Minibinder designs against a multidrug transporter

The target is a multidrug transporter from Eubacteriales, possibly a single domain of it.

Target sequence: MNQFGYPESDWKLYKSKVADWQEGYMDKLCKEYIALLSSDKLPSDRFWELEKRIREDKRATGVVVTNSRSKMIDNILDLLHEGAVTLEDLSDFSEELQERIEFIYSGGYNNPDNCNRL

Starting binder sequence: SEEELVNQIAAAVEKLKASGSEEDWEEVLALAKQFAEESKEKKIAEEILEDVRKYKNAKPDDKEQLILSLLGEAKDAIMVIKQRMAQ

The predicted pose of the binder on its target:
């Protein structure tokens, strides 16, 4: 158990995986952009919708993440919410971390008034 | 002190964030090396130093993520140092 309330091995595992999770997420975004650009809309509408999408998507944790021990759990929760990570992707993490994530994810994201992350 | 050195790292990283200059990067590097040498918090210190070294040749968008991570690591270092000193 580290000073941030989880095993240091979970932090090492997270650090080994997060870049690949971000690549998978950005691959999904690129596919969405291709679909957008291939649509029946006017070329100018597609161009400016793409610009808006990229500007908004840059805010996602799957695109830019603050990698620190204190942010690890919040980052995982964000990535779950964004669809970059699934609960199955967490199977190699400690049982304590998986249970903690599952509890927060099922309770916190289903009720915005009870969101206590950070 | 360790805490003062981490605060200097955070301030230097904020300067680097604003300027992107090699001079400001060299200041962060020098402070990170000093922290890694002097601190009892070897894991965090080594990770800060690693991220500073990665910054130099990182792509522009990776540099933003490294800056954010460095500031988070500095904040974590302060917390760990204070926690140790309170014992």
């Amino acid at each position: 158990m580290n000073q941030f309330g989880y095993p240091e091995s979970d932090w090492k595992l997270y650090k080994s995986k997060v870049a690949d999770w971000q690549e998978g997420y950005m691959d999904k975004l690129c596919k969405e952009y291709i679909a957008l650009l291939s649509s029946d809309k006017l070329p100018s509408d597609r161009f400016w919708e793409l610009e808006k999408r990229i500007r908004e998507d840059k805010r996602a944790t799957g695109v830019v993440v603050t990698n620190s021990r204190s942010k690890m759990i919040d980052n995982i929760l964000d990535l779950l919410h964004e669809g970059a990570v699934t609960l199955e992707d967490l199977s190699d993490f400690s049982e304590e971390l998986q249970e903690r994530i599952e509890f927060i994810y099922s309770g916190g994201y289903n009720n915005p008034d009870n969101c206590n992350r950070l | 002190s360790e805490e003062e050195l981490v605060n200097q790292i955070a301030a230097a990283v904020e300067k680097l964030k604003a300027s992107g200059s090699e001079e400001d990067w060299e200041e962060v590097l020098a402070l990170a090396k000093q922290f890694a040498e002097e601190s009892k918090e070897k894991k965090i210190a080594e990770e800060i130093l690693e991220d500073v070294r990665k910054y130099k040749n990182a792509k522009p968008d990776d540099k933003e993520q490294l800056i954010l991570s460095l500031l988070g690591e500095a904040k974590d270092a302060i917390m760990v140092i204070k926690q140790r000193m309170a014992q």

All structures and binding outcomes here are computed predictions, with no measurements behind them.

What does p.Ser69Asp, in the binder's helix 4, do to the starting design?

Predicted affinity decreases sharply. Binder Ser69 rests against target Asn67 and hydrogen bonds to its backbone, whereas the aspartate design has no reliable placement. A charged group may be a poor substitute for the small hydroxyl here.

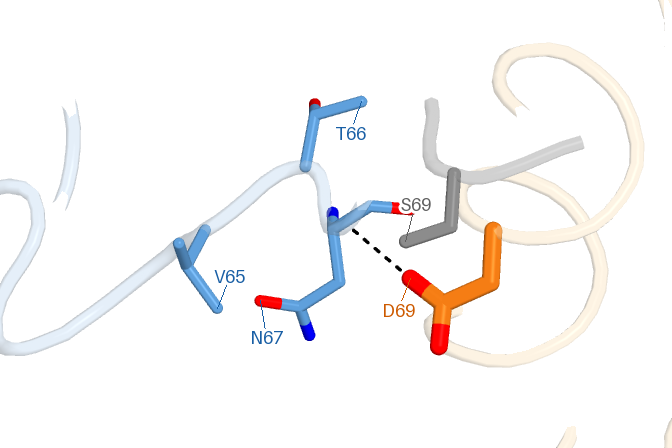
Binder p.Ser69Asp is shown with target Val65, Thr66 and Asn67, with the old side chain gray, the new one orange and target residues blue. Dashes in these pictures mark polar contacts in a single prediction; only those that persist from model to model count as bonds in the text.

How does p.Asp62Lys, a charge reversal in helix 4, compare with the start?

It is a far poorer predicted binder. Binder Asp62 has no lasting contact with the target and the new design's position is uncertain, so contacts do not explain the loss.

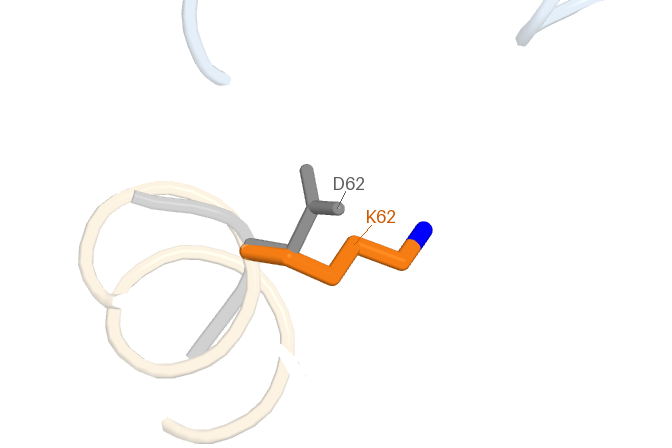
Binder p.Asp62Lys is overlaid on the earlier pose, with no target residue near enough to draw.

What follows from p.Ile44Val + p.Gln65Glu, in helices 3 and 4?

The design comes out far behind in the prediction, without a dependable binding arrangement. Binder Ile44 only grazes target Arg69, but binder Gln65 hydrogen bonds to target Gln22 and the backbone of target Val65. Glutamate lacks the amide's hydrogen bond donor, a plausible cause, though neither substitution is tested alone.

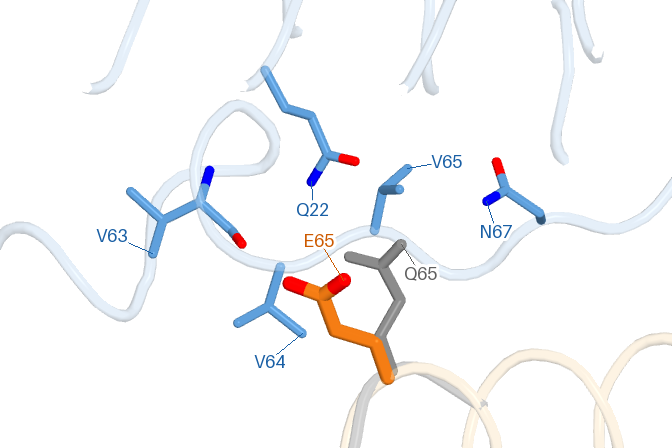
Binder p.Gln65Glu is overlaid on the earlier pose beside target Gln22, Val64 and Val65.

How does p.Gly72Asn + p.Gln83Ser, both in helix 4, fare?

It is expected to be a much weaker binder, so the start remains the running best. There, binder Gly72 brushes target Thr66 and Ser68, and binder Gln83 brushes target Gln3. The new design cannot be placed with confidence, perhaps because a side chain at position 72 crowds the target.

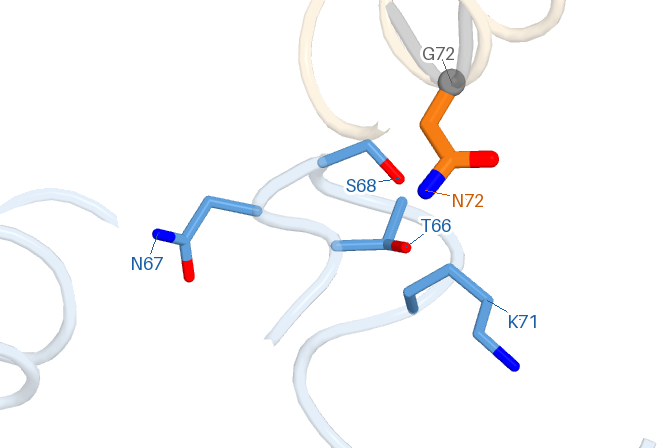
Binder p.Gly72Asn is overlaid on the earlier pose beside target Thr66, Asn67 and Ser68.

What happens when p.Glu47Asp shortens an acidic side chain in helix 3?

Predicted affinity increases greatly, and this design becomes the running best. Like glutamate, binder Asp47 hydrogen bonds to target Trp11 and forms a salt bridge with target Arg69. Its negative charge, however, no longer sits close to target Glu8, against which binder Lys43 now packs. Dropping one methylene group probably relieves repulsion while preserving both polar interactions.

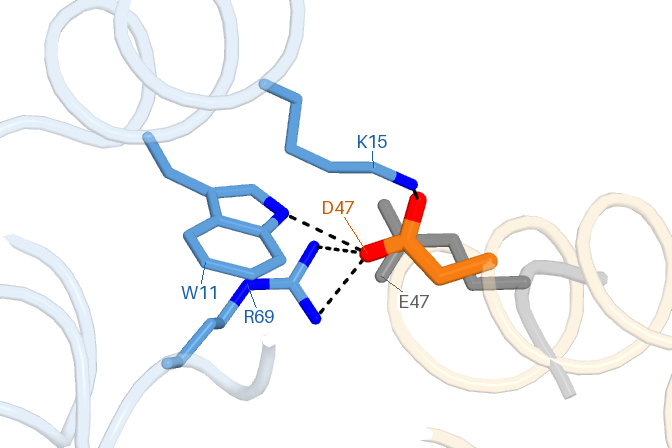
Binder p.Glu47Asp is shown with target Trp11, Lys15 and Arg69.

With binder Asp47 carried forward, what does p.Ile44Glu + p.Ser69Asp do?

It gives a far poorer predicted binder with no trustworthy placement. Acids replace binder Ile44, which skims target Arg69, and binder Ser69, which bonds to the backbone of target Asn67. The earlier result for p.Ser69Asp suggests that it could suffice for the loss, leaving the effect of binder Glu44 unknown.

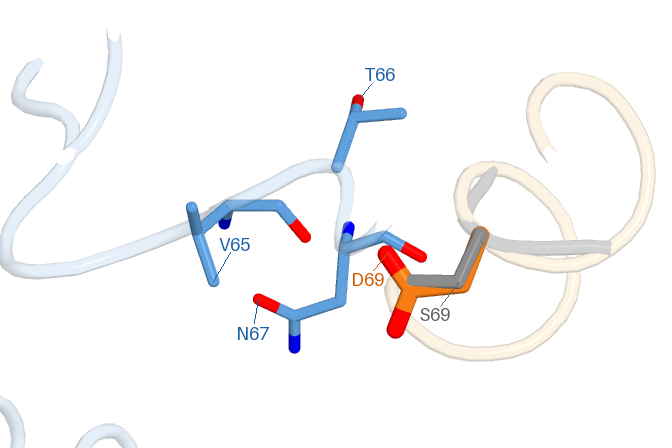
Binder p.Ser69Asp is overlaid on the earlier pose beside target Val65, Thr66 and Asn67.

Where does p.Asp76Ile + p.Val80Asn, in helix 4, stand against the running best?

It comes out far behind in the prediction and sits differently on the target. Binder Asp76 hydrogen bonds to target Ser70 and the backbone of target Arg69 and Ser70, while binder Val80 lies against target Gln3 and Phe4. Afterwards, binder Ile76 meets target Lys15 and Val18, and binder Asn80 has no stable partner. Losing both a polar anchor and nonpolar packing may explain the move.

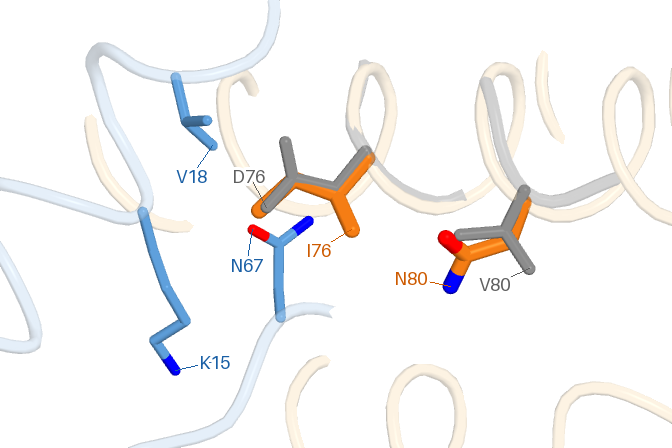
Binder p.Asp76Ile + p.Val80Asn is shown with target Lys15, Val18 and Asn67, the old binder overlaid on the new pose.

What is the effect of p.Glu41Leu + p.Val80Met, in a loop and helix 4?

Predicted affinity decreases steeply, and no convincing complex emerges. Binder Glu41 has only a glancing contact with target Gln3, whereas binder Val80 fits against target Gln3 and Phe4. The longer methionine may fit poorly, but either substitution could be responsible.

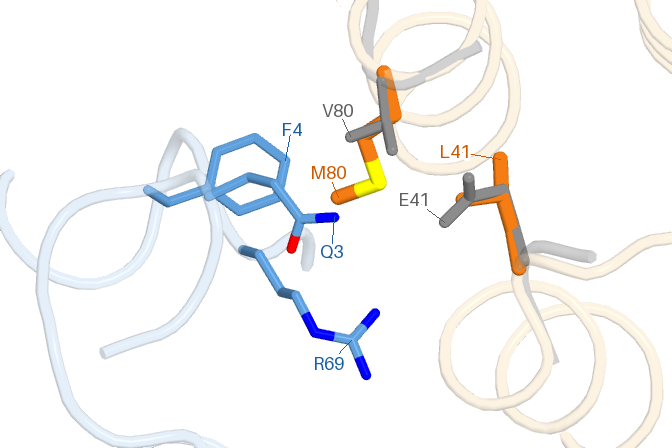
Binder p.Glu41Leu + p.Val80Met is overlaid on the earlier pose beside target Gln3, Phe4 and Arg69.

How does p.Asp61Tyr + p.Asp62Lys, early in helix 4, turn out?

It is a better predicted binder and becomes the running best. Neither aspartate holds a steady contact, but binder Tyr61 lightly touches target Glu23 and Met26, and binder Lys62 grazes target Ala19 and Glu23. Packing also appears between binder Ile44 and target Phe4, and between binder Asp47 and target Trp11. Less negative charge near target Glu23 might help, yet p.Asp62Lys alone does badly in the starting design, so any benefit from it seems to depend on the other substitutions present.

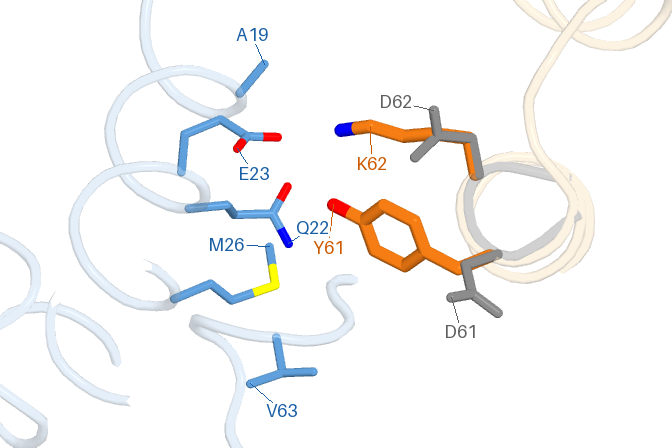
Binder p.Asp61Tyr + p.Asp62Lys is shown with target Ala19, Glu23 and Met26.

With binder Tyr61 and Lys62 also carried forward, what does p.Lys43Met in helix 3 do?

Predicted affinity is about unchanged, and the substitution is not kept. Methionine lies against target Glu8 as lysine does, suggesting that a positive charge is dispensable here. The newly gained packing of binder Ile44 and Asp47 disappears without evident cost.

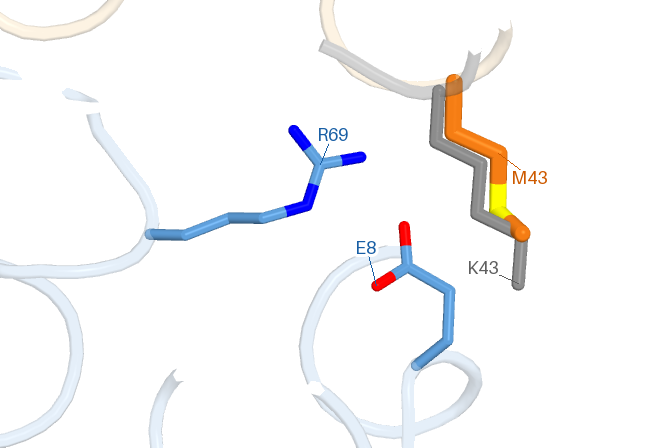
Binder p.Lys43Met is shown with target Glu8 and Arg69.

What comes of p.Gln65Leu + p.Asp76Tyr in helix 4?

The design is expected to be a much weaker binder, and its placement is unresolved. Leucine cannot reproduce the hydrogen bonds to target Gln22 and Val65, and bulky tyrosine replaces the carboxylate that engages target Arg69 and Ser70. Either change could plausibly unseat the helix.

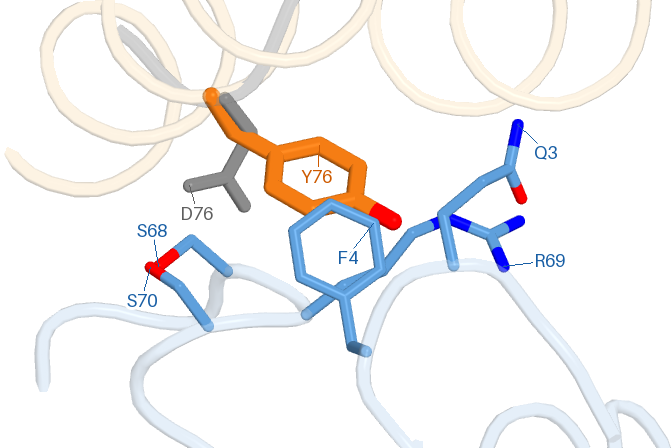
Binder p.Asp76Tyr is overlaid on the earlier pose beside target Phe4, Arg69 and Ser70.

How does p.Asp47Ile + p.Ser69Tyr, in helices 3 and 4, compare?

The prediction puts it far behind, with no reliable docking position. Isoleucine cannot form the polar links to target Trp11 and Arg69, and tyrosine may be too large for the serine's place against target Asn67. This pair does not separate the two effects.

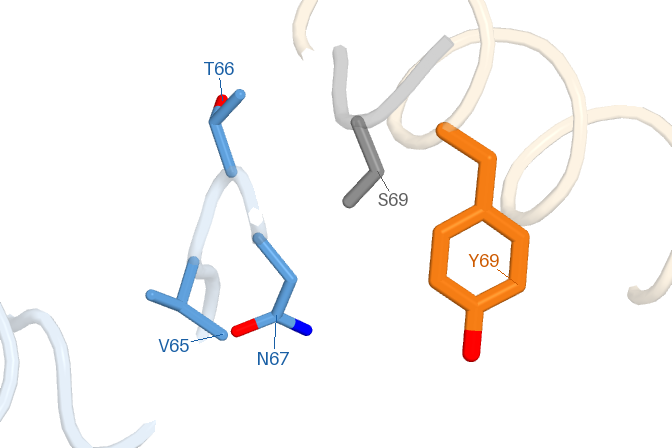
Binder p.Ser69Tyr is shown with target Val65, Thr66 and Asn67.

What happens with p.Glu26Gln in helix 2?

It comes out level in the prediction and is not retained. Neither side chain makes a lasting target contact, which probably explains why removing this charge matters little.

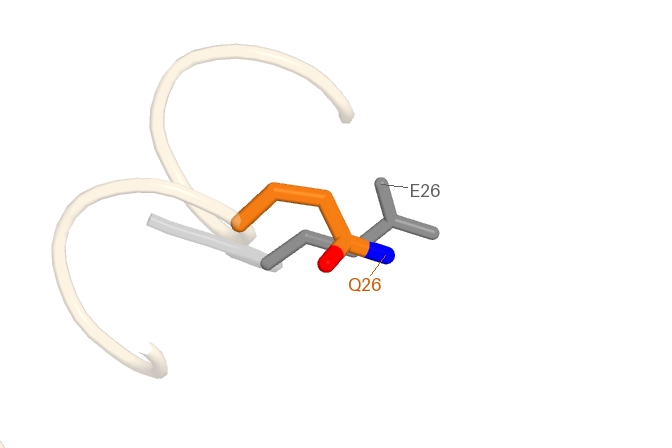
Binder p.Glu26Gln is shown with no target residue near enough to draw.

How does p.Ile44Leu in helix 3 fare?

It is a comparable predicted binder, and the running best keeps isoleucine. Both isomers rest against target Phe4, so that ring appears to accept either branching pattern.

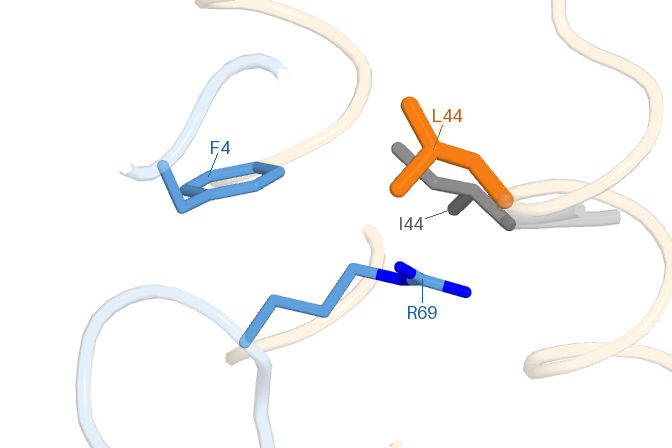
Binder p.Ile44Leu is shown with target Phe4 and Arg69.

What happens when p.Glu50Asp shortens another acid in helix 3?

Predicted affinity stays about the same, and glutamate is retained. Binder Glu50 forms a salt bridge with target Lys15, whereas the aspartate has no steady partner. Binder Ile44 and Asp47 also lose their packing against target Phe4 and Trp11. These contacts seem to contribute little.

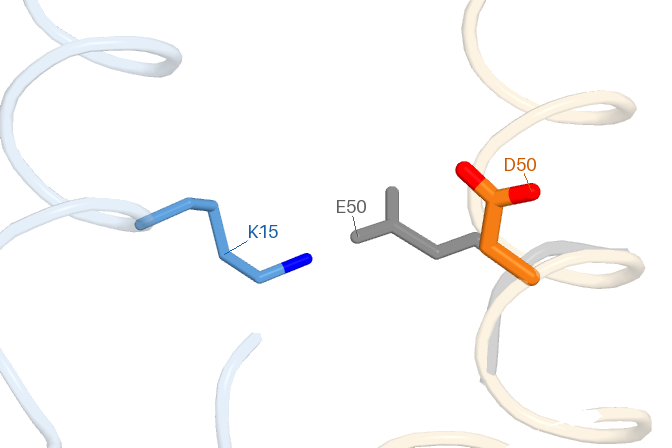
Binder p.Glu50Asp is shown with target Lys15.

Where does p.Gln65Met + p.Val80Leu, in helix 4, stand?

It is a poorer predicted binder than the running best. Binder Met65 leans on target Val64 but lacks the hydrogen bonds to target Gln22 and Val65. Binder Leu80 keeps contact with target Gln3 and Phe4, although binder Ile44 loses its packing against that ring. The missing hydrogen bonds are a likely but unproven cause.

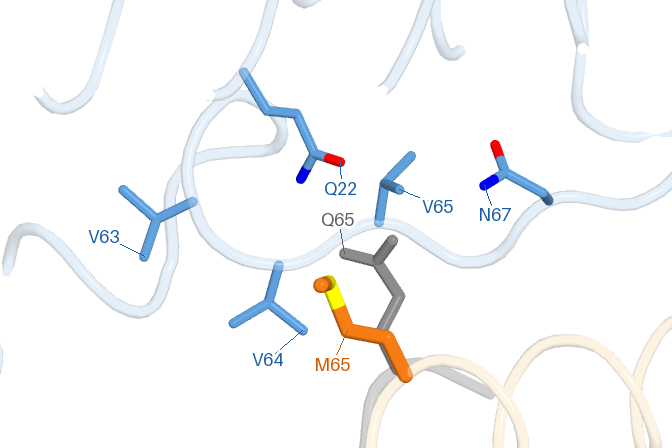
Binder p.Gln65Met is shown with target Gln22, Val64 and Val65.

What does p.Asp47Ile do on its own?

Predicted affinity decreases greatly, and the binder finds no well-defined position. Isoleucine offers neither a hydrogen bond to target Trp11 nor a salt bridge to target Arg69, which points to the importance of those interactions.

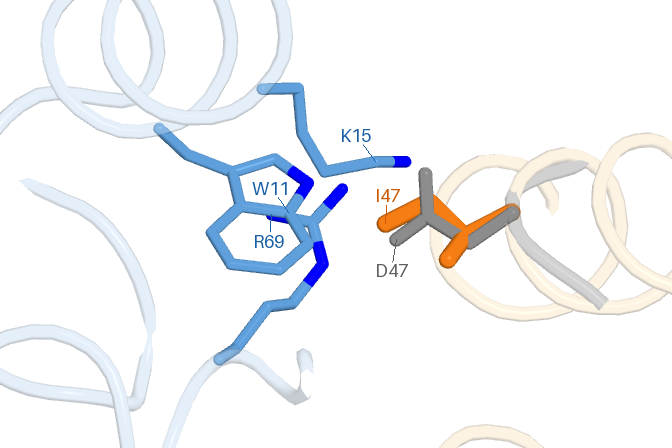
Binder p.Asp47Ile is overlaid on the earlier pose beside target Trp11, Lys15 and Arg69.

How does p.Asp47Met, with a more flexible side chain, turn out?

It is expected to be a much weaker binder than the running best. Binder Met47 lies against target Trp11 and Lys15 without either polar link. The binder shifts, and its Asp76 stops packing against target Ser70. Nonpolar contact apparently cannot replace the carboxylate.

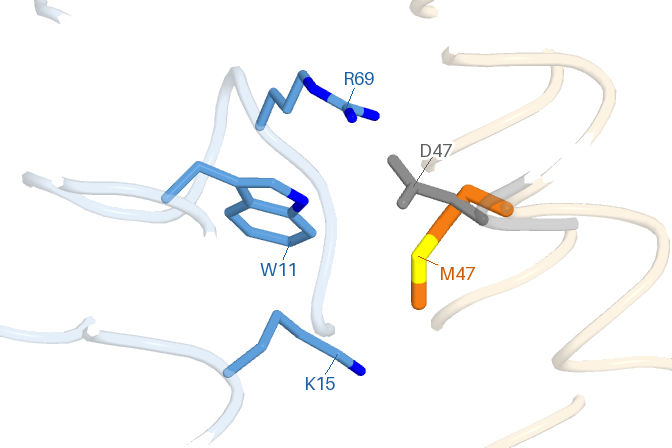
Binder p.Asp47Met is shown with target Trp11, Lys15 and Arg69.

The best design overall carries p.Glu47Asp + p.Asp61Tyr + p.Asp62Lys. It is a far better predicted binder than the start, with a confidently modelled interface.

Final binder sequence: SEEELVNQIAAAVEKLKASGSEEDWEEVLALAKQFAEESKEKKIAEDILEDVRKYKNAKPYKKEQLILSLLGEAKDAIMVIKQRMAQ

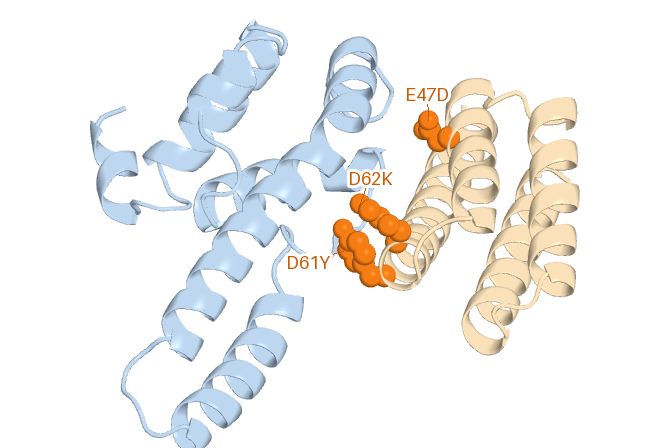
The final complex shows the target in pale blue and the binder in pale orange, with side chains that differ from the start as orange spheres.

The predictions favor an interface built on binder helices 3 and 4. The clearest preference is for a short acid at binder position 47, reaching target Trp11 and Arg69 while staying clear of target Glu8. Binder Ser69 supplies a small hydroxyl for the backbone of target Asn67. Paired substitutions also support an amide at binder position 65 for target Gln22 and Val65, and a carboxylate at binder position 76 for target Arg69 and Ser70. Nonpolar binder residues Ile44, Met79 and Val80 gather around target Phe4, and binder Tyr61 and Lys62 are favored together.

In the binder, the predictions tolerate Gln26, Met43, Leu44 and Asp50, but argue against nonpolar residues at position 47 and aspartate at position 69. Less certainly, they discourage enlarging binder Ser69 or Gly72, or giving up the hydrogen bonds of binder Gln65 and Asp76.